User: The target is a DUF6894 domain-containing protein from Rhizobium sp. P38BS-XIX, and the binder is a nanobody.

Target, possibly one domain of the protein: MRFFFHLHSDEIDDIDENGVNFPSLEAARLEACRSAREMIAELVLNDERIDGLAFEIVDEEGTSRATIRFRDLLRLE

Starting nanobody: QVQLQESGGGLVQAGGSLRLSCAASGNILSIYKMGWYRQAPGKEREFVAAILYGGAADYADSVKGRFTISRDNAKNTVYLQMNSLKPEDTAVYYCASGGPGYWGQGTQVTVSS

Predicted complex (target, then binder):
């Protein structure tokens, strides 16, 4: 199954026109979480904002199947 | 904005290997997905491979099993390992990023028989 990973921010949206094939939506969600965690690490190292960032996973029919907010991957009090 | 610099192209015999590199600089949000495209003389540019920030990758059917895309996020660099090269792989290879696309200048790969 092909899924598209759109990156949303407060300023702009970055639309994925190519997509990547995954065996399942769950596999795509895991990749979105991995991508987001690694990006969060780089954003922190570069003293940049994390809030307002999210991946949206969209299928080939254009249906939104999941949203991964970067802030939800942080363990904060 | 993103700047992309390809390197590693050259002349190689059929069956040989090359490794392309693409150094990216600029906004990390524009490089979470990166890819390689290629264009041979007289042909349209075609997709070769793409990789997401977390490492998931996809390939054109013509290169599956021979080419491997990878990335080093600490260096903002994407690689294309090209093995078992064929004359039909001869093209200018372009690194690309982002939705509407940022493109590098291209690096020539020539595979001789």

Where is the site?

Model: It spans the target's strand residues around F5, the loop from D14 to G19 and the helical face from E31 to L43. Numbering is sequential along each chain, with no antibody scheme. All structures and outcomes here are computed, not measured. Each variant is compared with the reference, the best design so far.

User: What do the binder substitutions Y to F at position 53 and G to P at position 55 do? In CDR2, Y53 rests on the target's S35, E38 and M39, and G55's backbone hydrogen-bonds to E31.

Model: The pair is predicted to diminish binding. F53 trades S35 for E42, P55 touches R34, and binder positions 54 and 55 lose their bonds to E31. Proline's missing backbone NH may contribute.

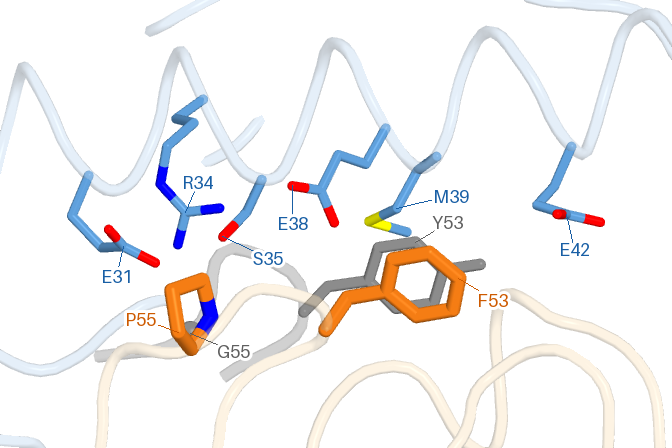
Y to F at position 53 and G to P at position 55 near the target's E31, R34 and E38, with old side chains gray, new ones orange and target residues blue. Dashes in these pictures mark polar contacts in a single prediction; the discussion ignores those that don't recur across predictions.

User: And L to I at position 29 with G to R at position 54? CDR1's L29 touches the target's L7 and L53; G54's backbone bonds to E31, R34 and S35.

Model: These are predicted to diminish binding. I29 keeps both contacts. R54 forms salt bridges with E31 and E38 but sits near positively charged R34, and the binder's Y32 loses its hydrogen bonds, possibly outweighing the gains.

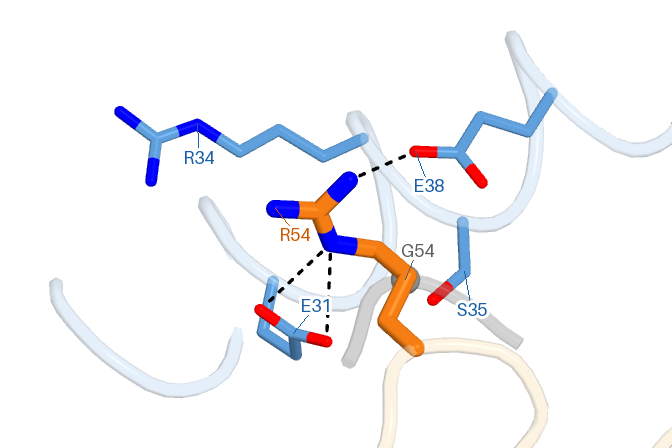
G to R at position 54, with the target's E31, R34, S35 and E38.

User: What about replacing that backbone-bonded glycine alone, G to Y at position 54?

Model: That is predicted to diminish binding sharply. Y54 lies against the target's R34 and E38 without the backbone bonds, suggesting that a ring holds the loop off the helix.

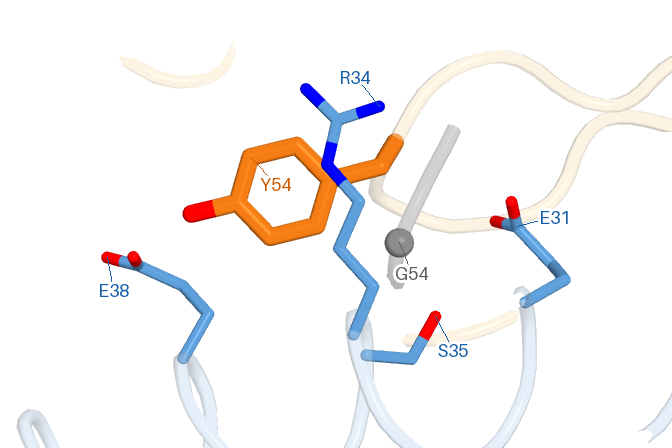
G to Y at position 54, with the target's E31, R34, S35 and E38.

User: How about I to Y at position 28 with Y to I at position 32, in CDR1? I28 contacts the target's M39, E42 and L43. Y32 bonds to the backbone of F5 and D14 amid L7, M39 and F55.

Model: Together they are predicted to diminish binding greatly. Y28 leaves its patch for the target's N46. I32 keeps most of the packing but has no hydroxyl for hydrogen bonding. Either loss could be responsible.

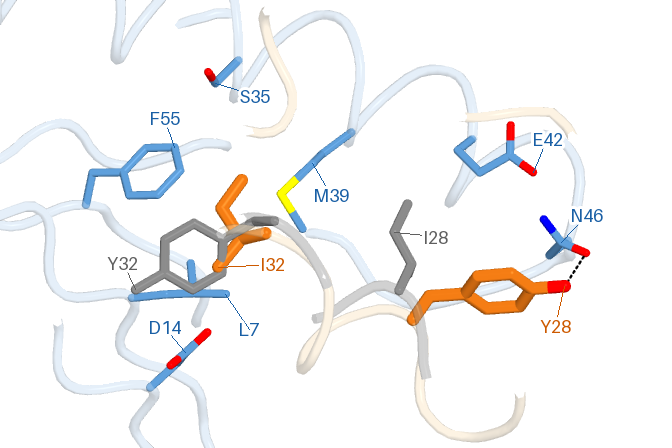
I to Y at position 28 and Y to I at position 32, with the target's L7, D14, M39 and N46.

User: And Y to N at position 53, where the ring covers the target's S35, E38 and M39?

Model: Asparagine is predicted to diminish binding. It hydrogen-bonds to E38, which apparently cannot make up for the lost packing.

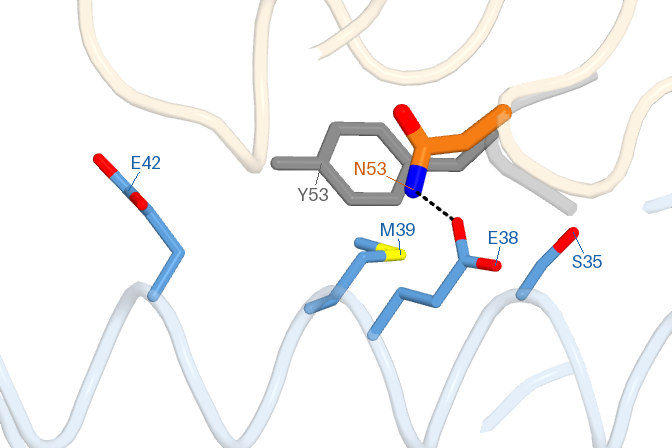
Y to N at position 53, with the target's S35, E38 and M39.

User: What of K to R at position 33 with L to Y at position 52? CDR1's K33 touches the target's D16, and CDR2's L52 touches F5, V20 and E31.

Model: This variant is predicted to boost binding and becomes the reference. R33 forms salt bridges with D14 and D16 and bonds to I15's backbone. Y52 adds contact with F22 and a hydrogen bond to D16. Both plausibly suit the acidic loop.

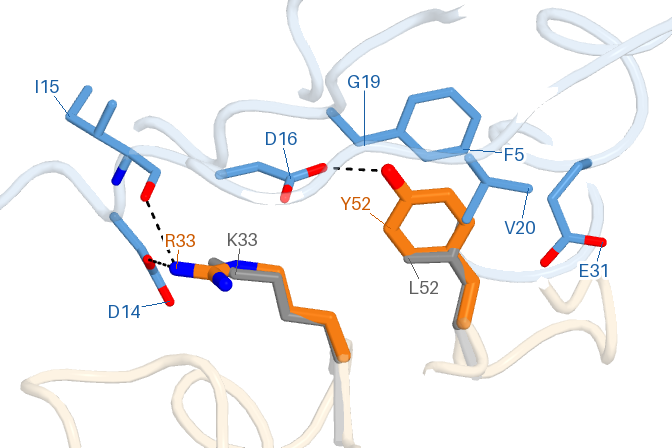
K to R at position 33 and L to Y at position 52, with the target's F5, D14, D16 and V20.

User: And I to V at position 28, against the target's M39, E42 and L43?

Model: Valine is predicted to boost binding and joins the reference. It keeps all those contacts, while the binder's L29 now reaches L43. The smaller side chain may let CDR1 settle closer.

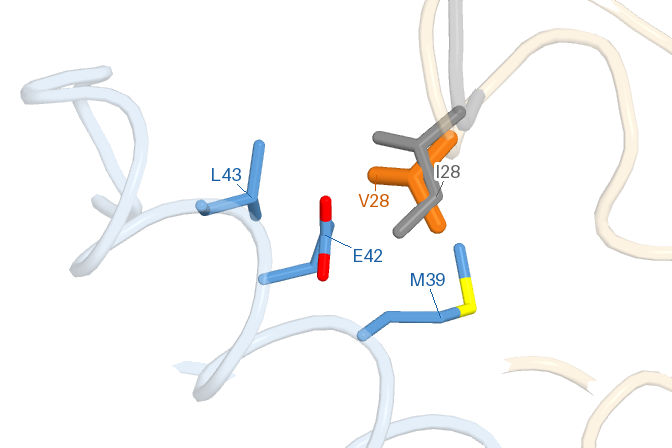
I to V at position 28, with the target's M39, E42 and L43.

User: What about Y to H at position 52 with G to R at position 98? Y52 now bonds to the target's D16 and F5 backbone, beside V20 and F22. CDR3's G98 grazes D14.

Model: The pair is predicted to diminish binding severely. No reliable bound arrangement emerges, so contacts cannot explain why.

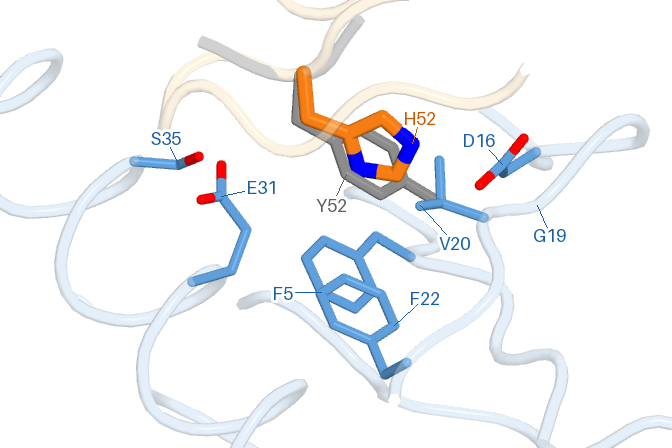
Y to H at position 52, laid onto the earlier design's pose, with the target's F5, D16 and F22.

User: And Y to K at position 52 with G to F at position 54, replacing that tyrosine and the glycine bonded to the target's E31 and S35?

Model: These are predicted to diminish binding greatly, again leaving the pose uncertain. Losing one ring and crowding the helix with another are both possible causes.

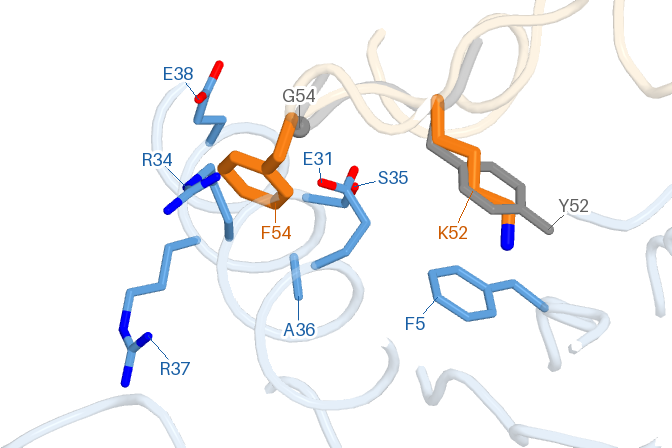
Y to K at position 52 and G to F at position 54, laid onto the earlier design's pose, with the target's F5, E31 and S35.

User: How does Y to E at position 32 fare with G to E at position 99? Y32 bonds to the target's F5 and contacts L7, D14, M39 and F55; CDR3's G99 brushes D14.

Model: The variant is predicted to diminish binding steeply. E32 loses F5 and L7 and sits near the target's D14, while E99 approaches E17. Repulsion from the acidic loop probably contributes.

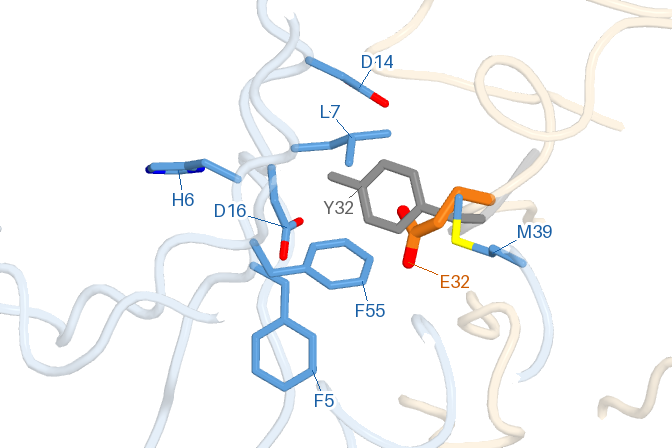
Y to E at position 32, with the target's F5, L7, D14 and F55.

User: And Y to I at position 53, over the target's S35, E38 and M39?

Model: It is predicted to leave binding about unchanged, so the reference keeps tyrosine. Isoleucine covers the same residues, suggesting that nonpolar bulk is enough here.

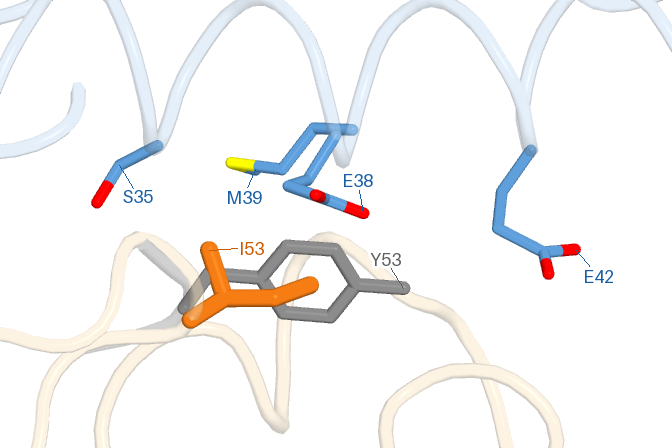
Y to I at position 53, with the target's S35, E38 and M39.

User: What about Y to F at position 53 with G to V at position 54, both lying against that target helix?

Model: Together they are predicted to diminish binding sharply. F53 only skims S35, V54 touches E38 without the backbone bonds, and the binder's Y52 loses F22 and E31. Valine may displace the loop, though it is not tested alone.

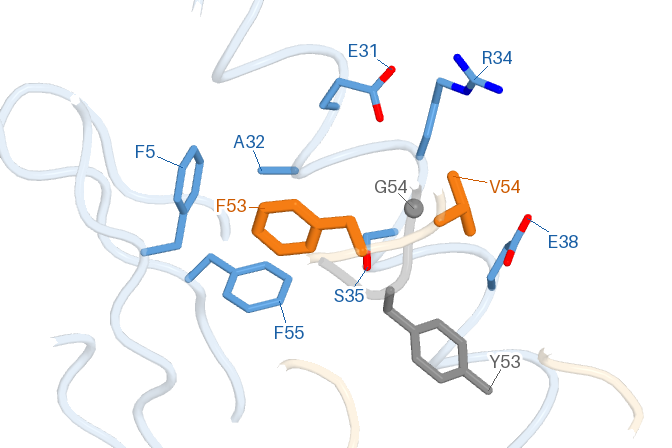
Y to F at position 53 and G to V at position 54, with the target's E31, S35 and E38.

User: And D to W at position 58? In CDR2, D58 forms a salt bridge with the target's R2, bonds to N21 and touches V20.

Model: Tryptophan is predicted to diminish binding greatly. It lies on R2 and N21 without either polar interaction, and the binder's Y52 and Y53 lose packing, so its bulk may shift CDR2.

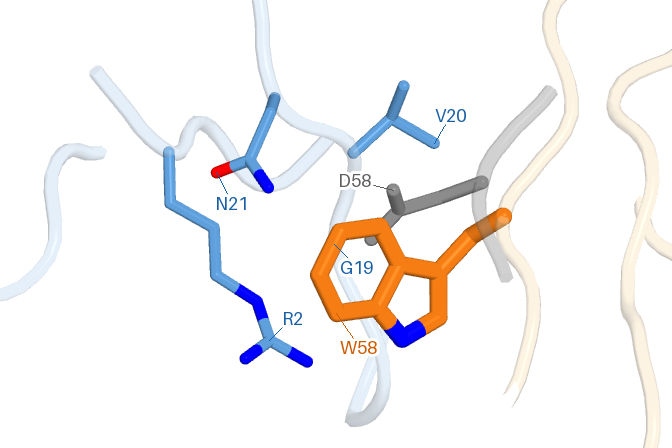
D to W at position 58, with the target's R2, V20 and N21.

User: What about R to K at position 33 with Y to L at position 52? R33 pairs with the target's D14 and D16, and Y52 reaches F5, D16 and F22.

Model: Restoring the starting residues is predicted to diminish binding steeply. K33 keeps only D16, and L52 loses F22 and the hydrogen bonds. Both leave the acidic loop less engaged, a likely cost.

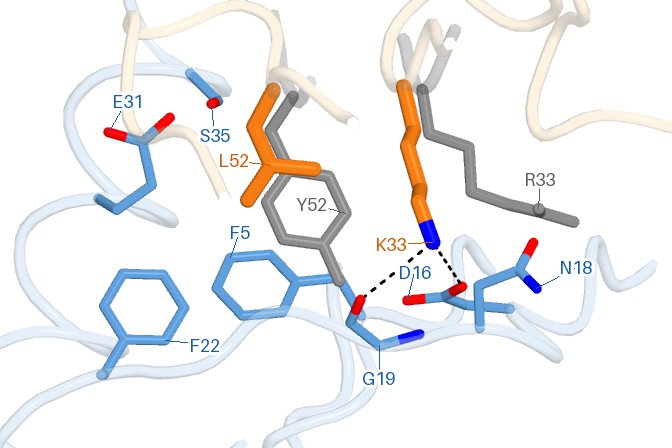
R to K at position 33 and Y to L at position 52, with the target's F5, D16 and F22.

User: And V to D at position 28, on the target's M39, E42 and L43?

Model: This substitution is predicted to diminish binding severely. D28 makes no lasting contact, probably because a carboxylate suits neither the nonpolar side chains nor E42's charge.

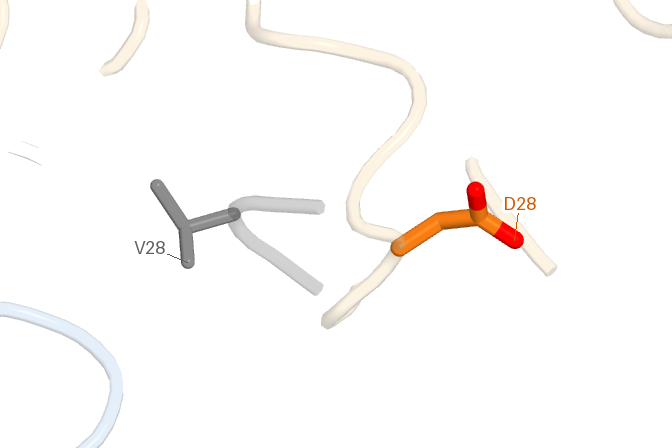
V to D at position 28, with the old binder laid onto the new pose and no target residue close enough to draw.

User: How about V to H at position 28, on that same patch, with A to L at position 56? CDR2's A56 touches the target's F22 and bonds through its backbone to E31.

Model: The two are predicted to diminish binding greatly. H28 only brushes the target's E42, N46 and E48. L56 adds V20 but loses its backbone bond, and the binder's Y52 loses F22, perhaps through crowding.

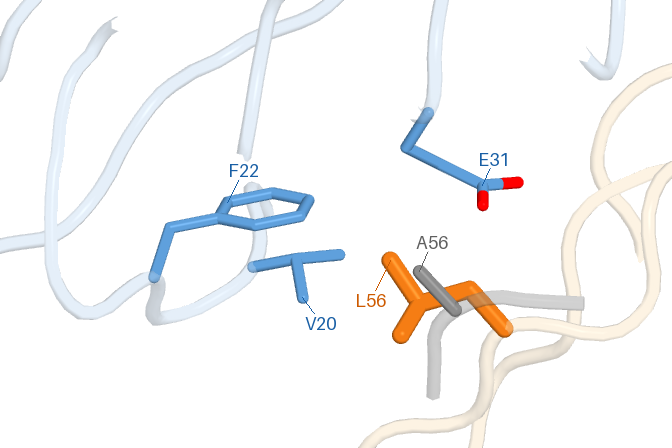
A to L at position 56, with the target's V20, F22 and E31.

User: And R to K at position 33 with D to G at position 58? R33 pairs with the target's D14 and D16, and D58 with R2.

Model: This variant is predicted to boost binding and becomes the reference. G58 only grazes V20, while K33 keeps the D16 salt bridge and bonds to N18. The binder's Y37 also bonds to N18, and its G99 and P100 engage E17. Removing a side chain may let the nanobody approach this loop, but neither substitution is isolated.

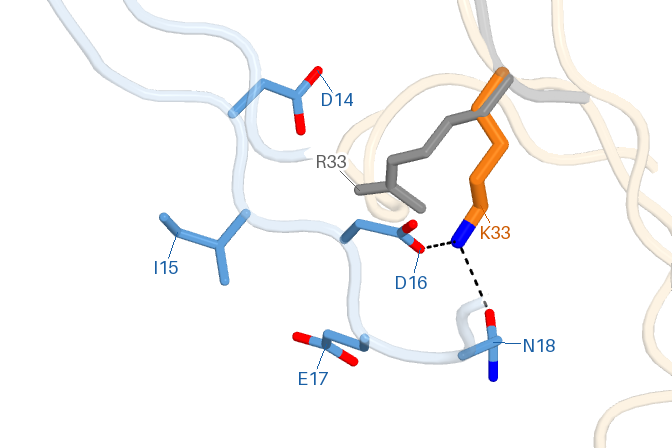
R to K at position 33, with the target's D14, D16, E17 and N18.

User: Which design is best overall?

Model: This last reference, which differs from the start by V28, Y52 and G58. It has a confidently modelled interface and is predicted to bind far better.

Final sequence: QVQLQESGGGLVQAGGSLRLSCAASGNVLSIYKMGWYRQAPGKEREFVAAIYYGGAAGYADSVKGRFTISRDNAKNTVYLQMNSLKPEDTAVYYCASGGPGYWGQGTQVTVSS

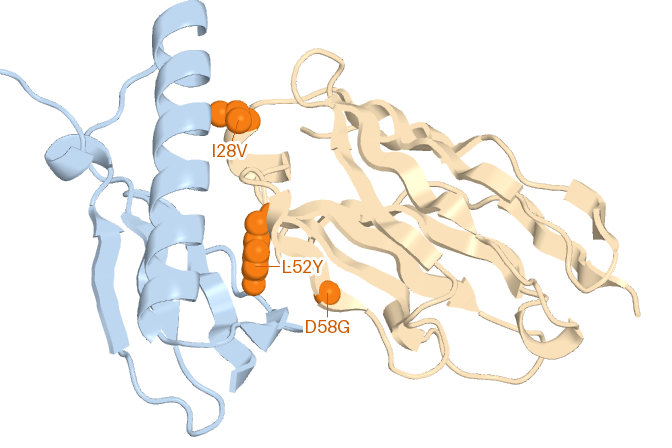
The final complex, target pale blue and binder pale orange, with side chains that differ from the start as orange spheres.

User: What does this target want from a binder?

Model: The predictions favor a small nonpolar residue at binder position 28, against the target's M39 and L43, and nonpolar bulk at 53, over the helix. They favor tyrosines at 32 and 52, which combine packing around the target's F5 with hydrogen bonds to its acidic loop, and a positive charge at 33, facing D16. The binder's G54, G55 and A56 let its backbone bond to the target's E31, and glycine at 58 works alongside K33.

They argue against bulk at binder positions 54 and 58 and aspartate at 28. On evidence from paired substitutions only, they also disfavor rings at 28, proline at 55, leucine at 56 and acidic side chains facing the target's D14 and E17.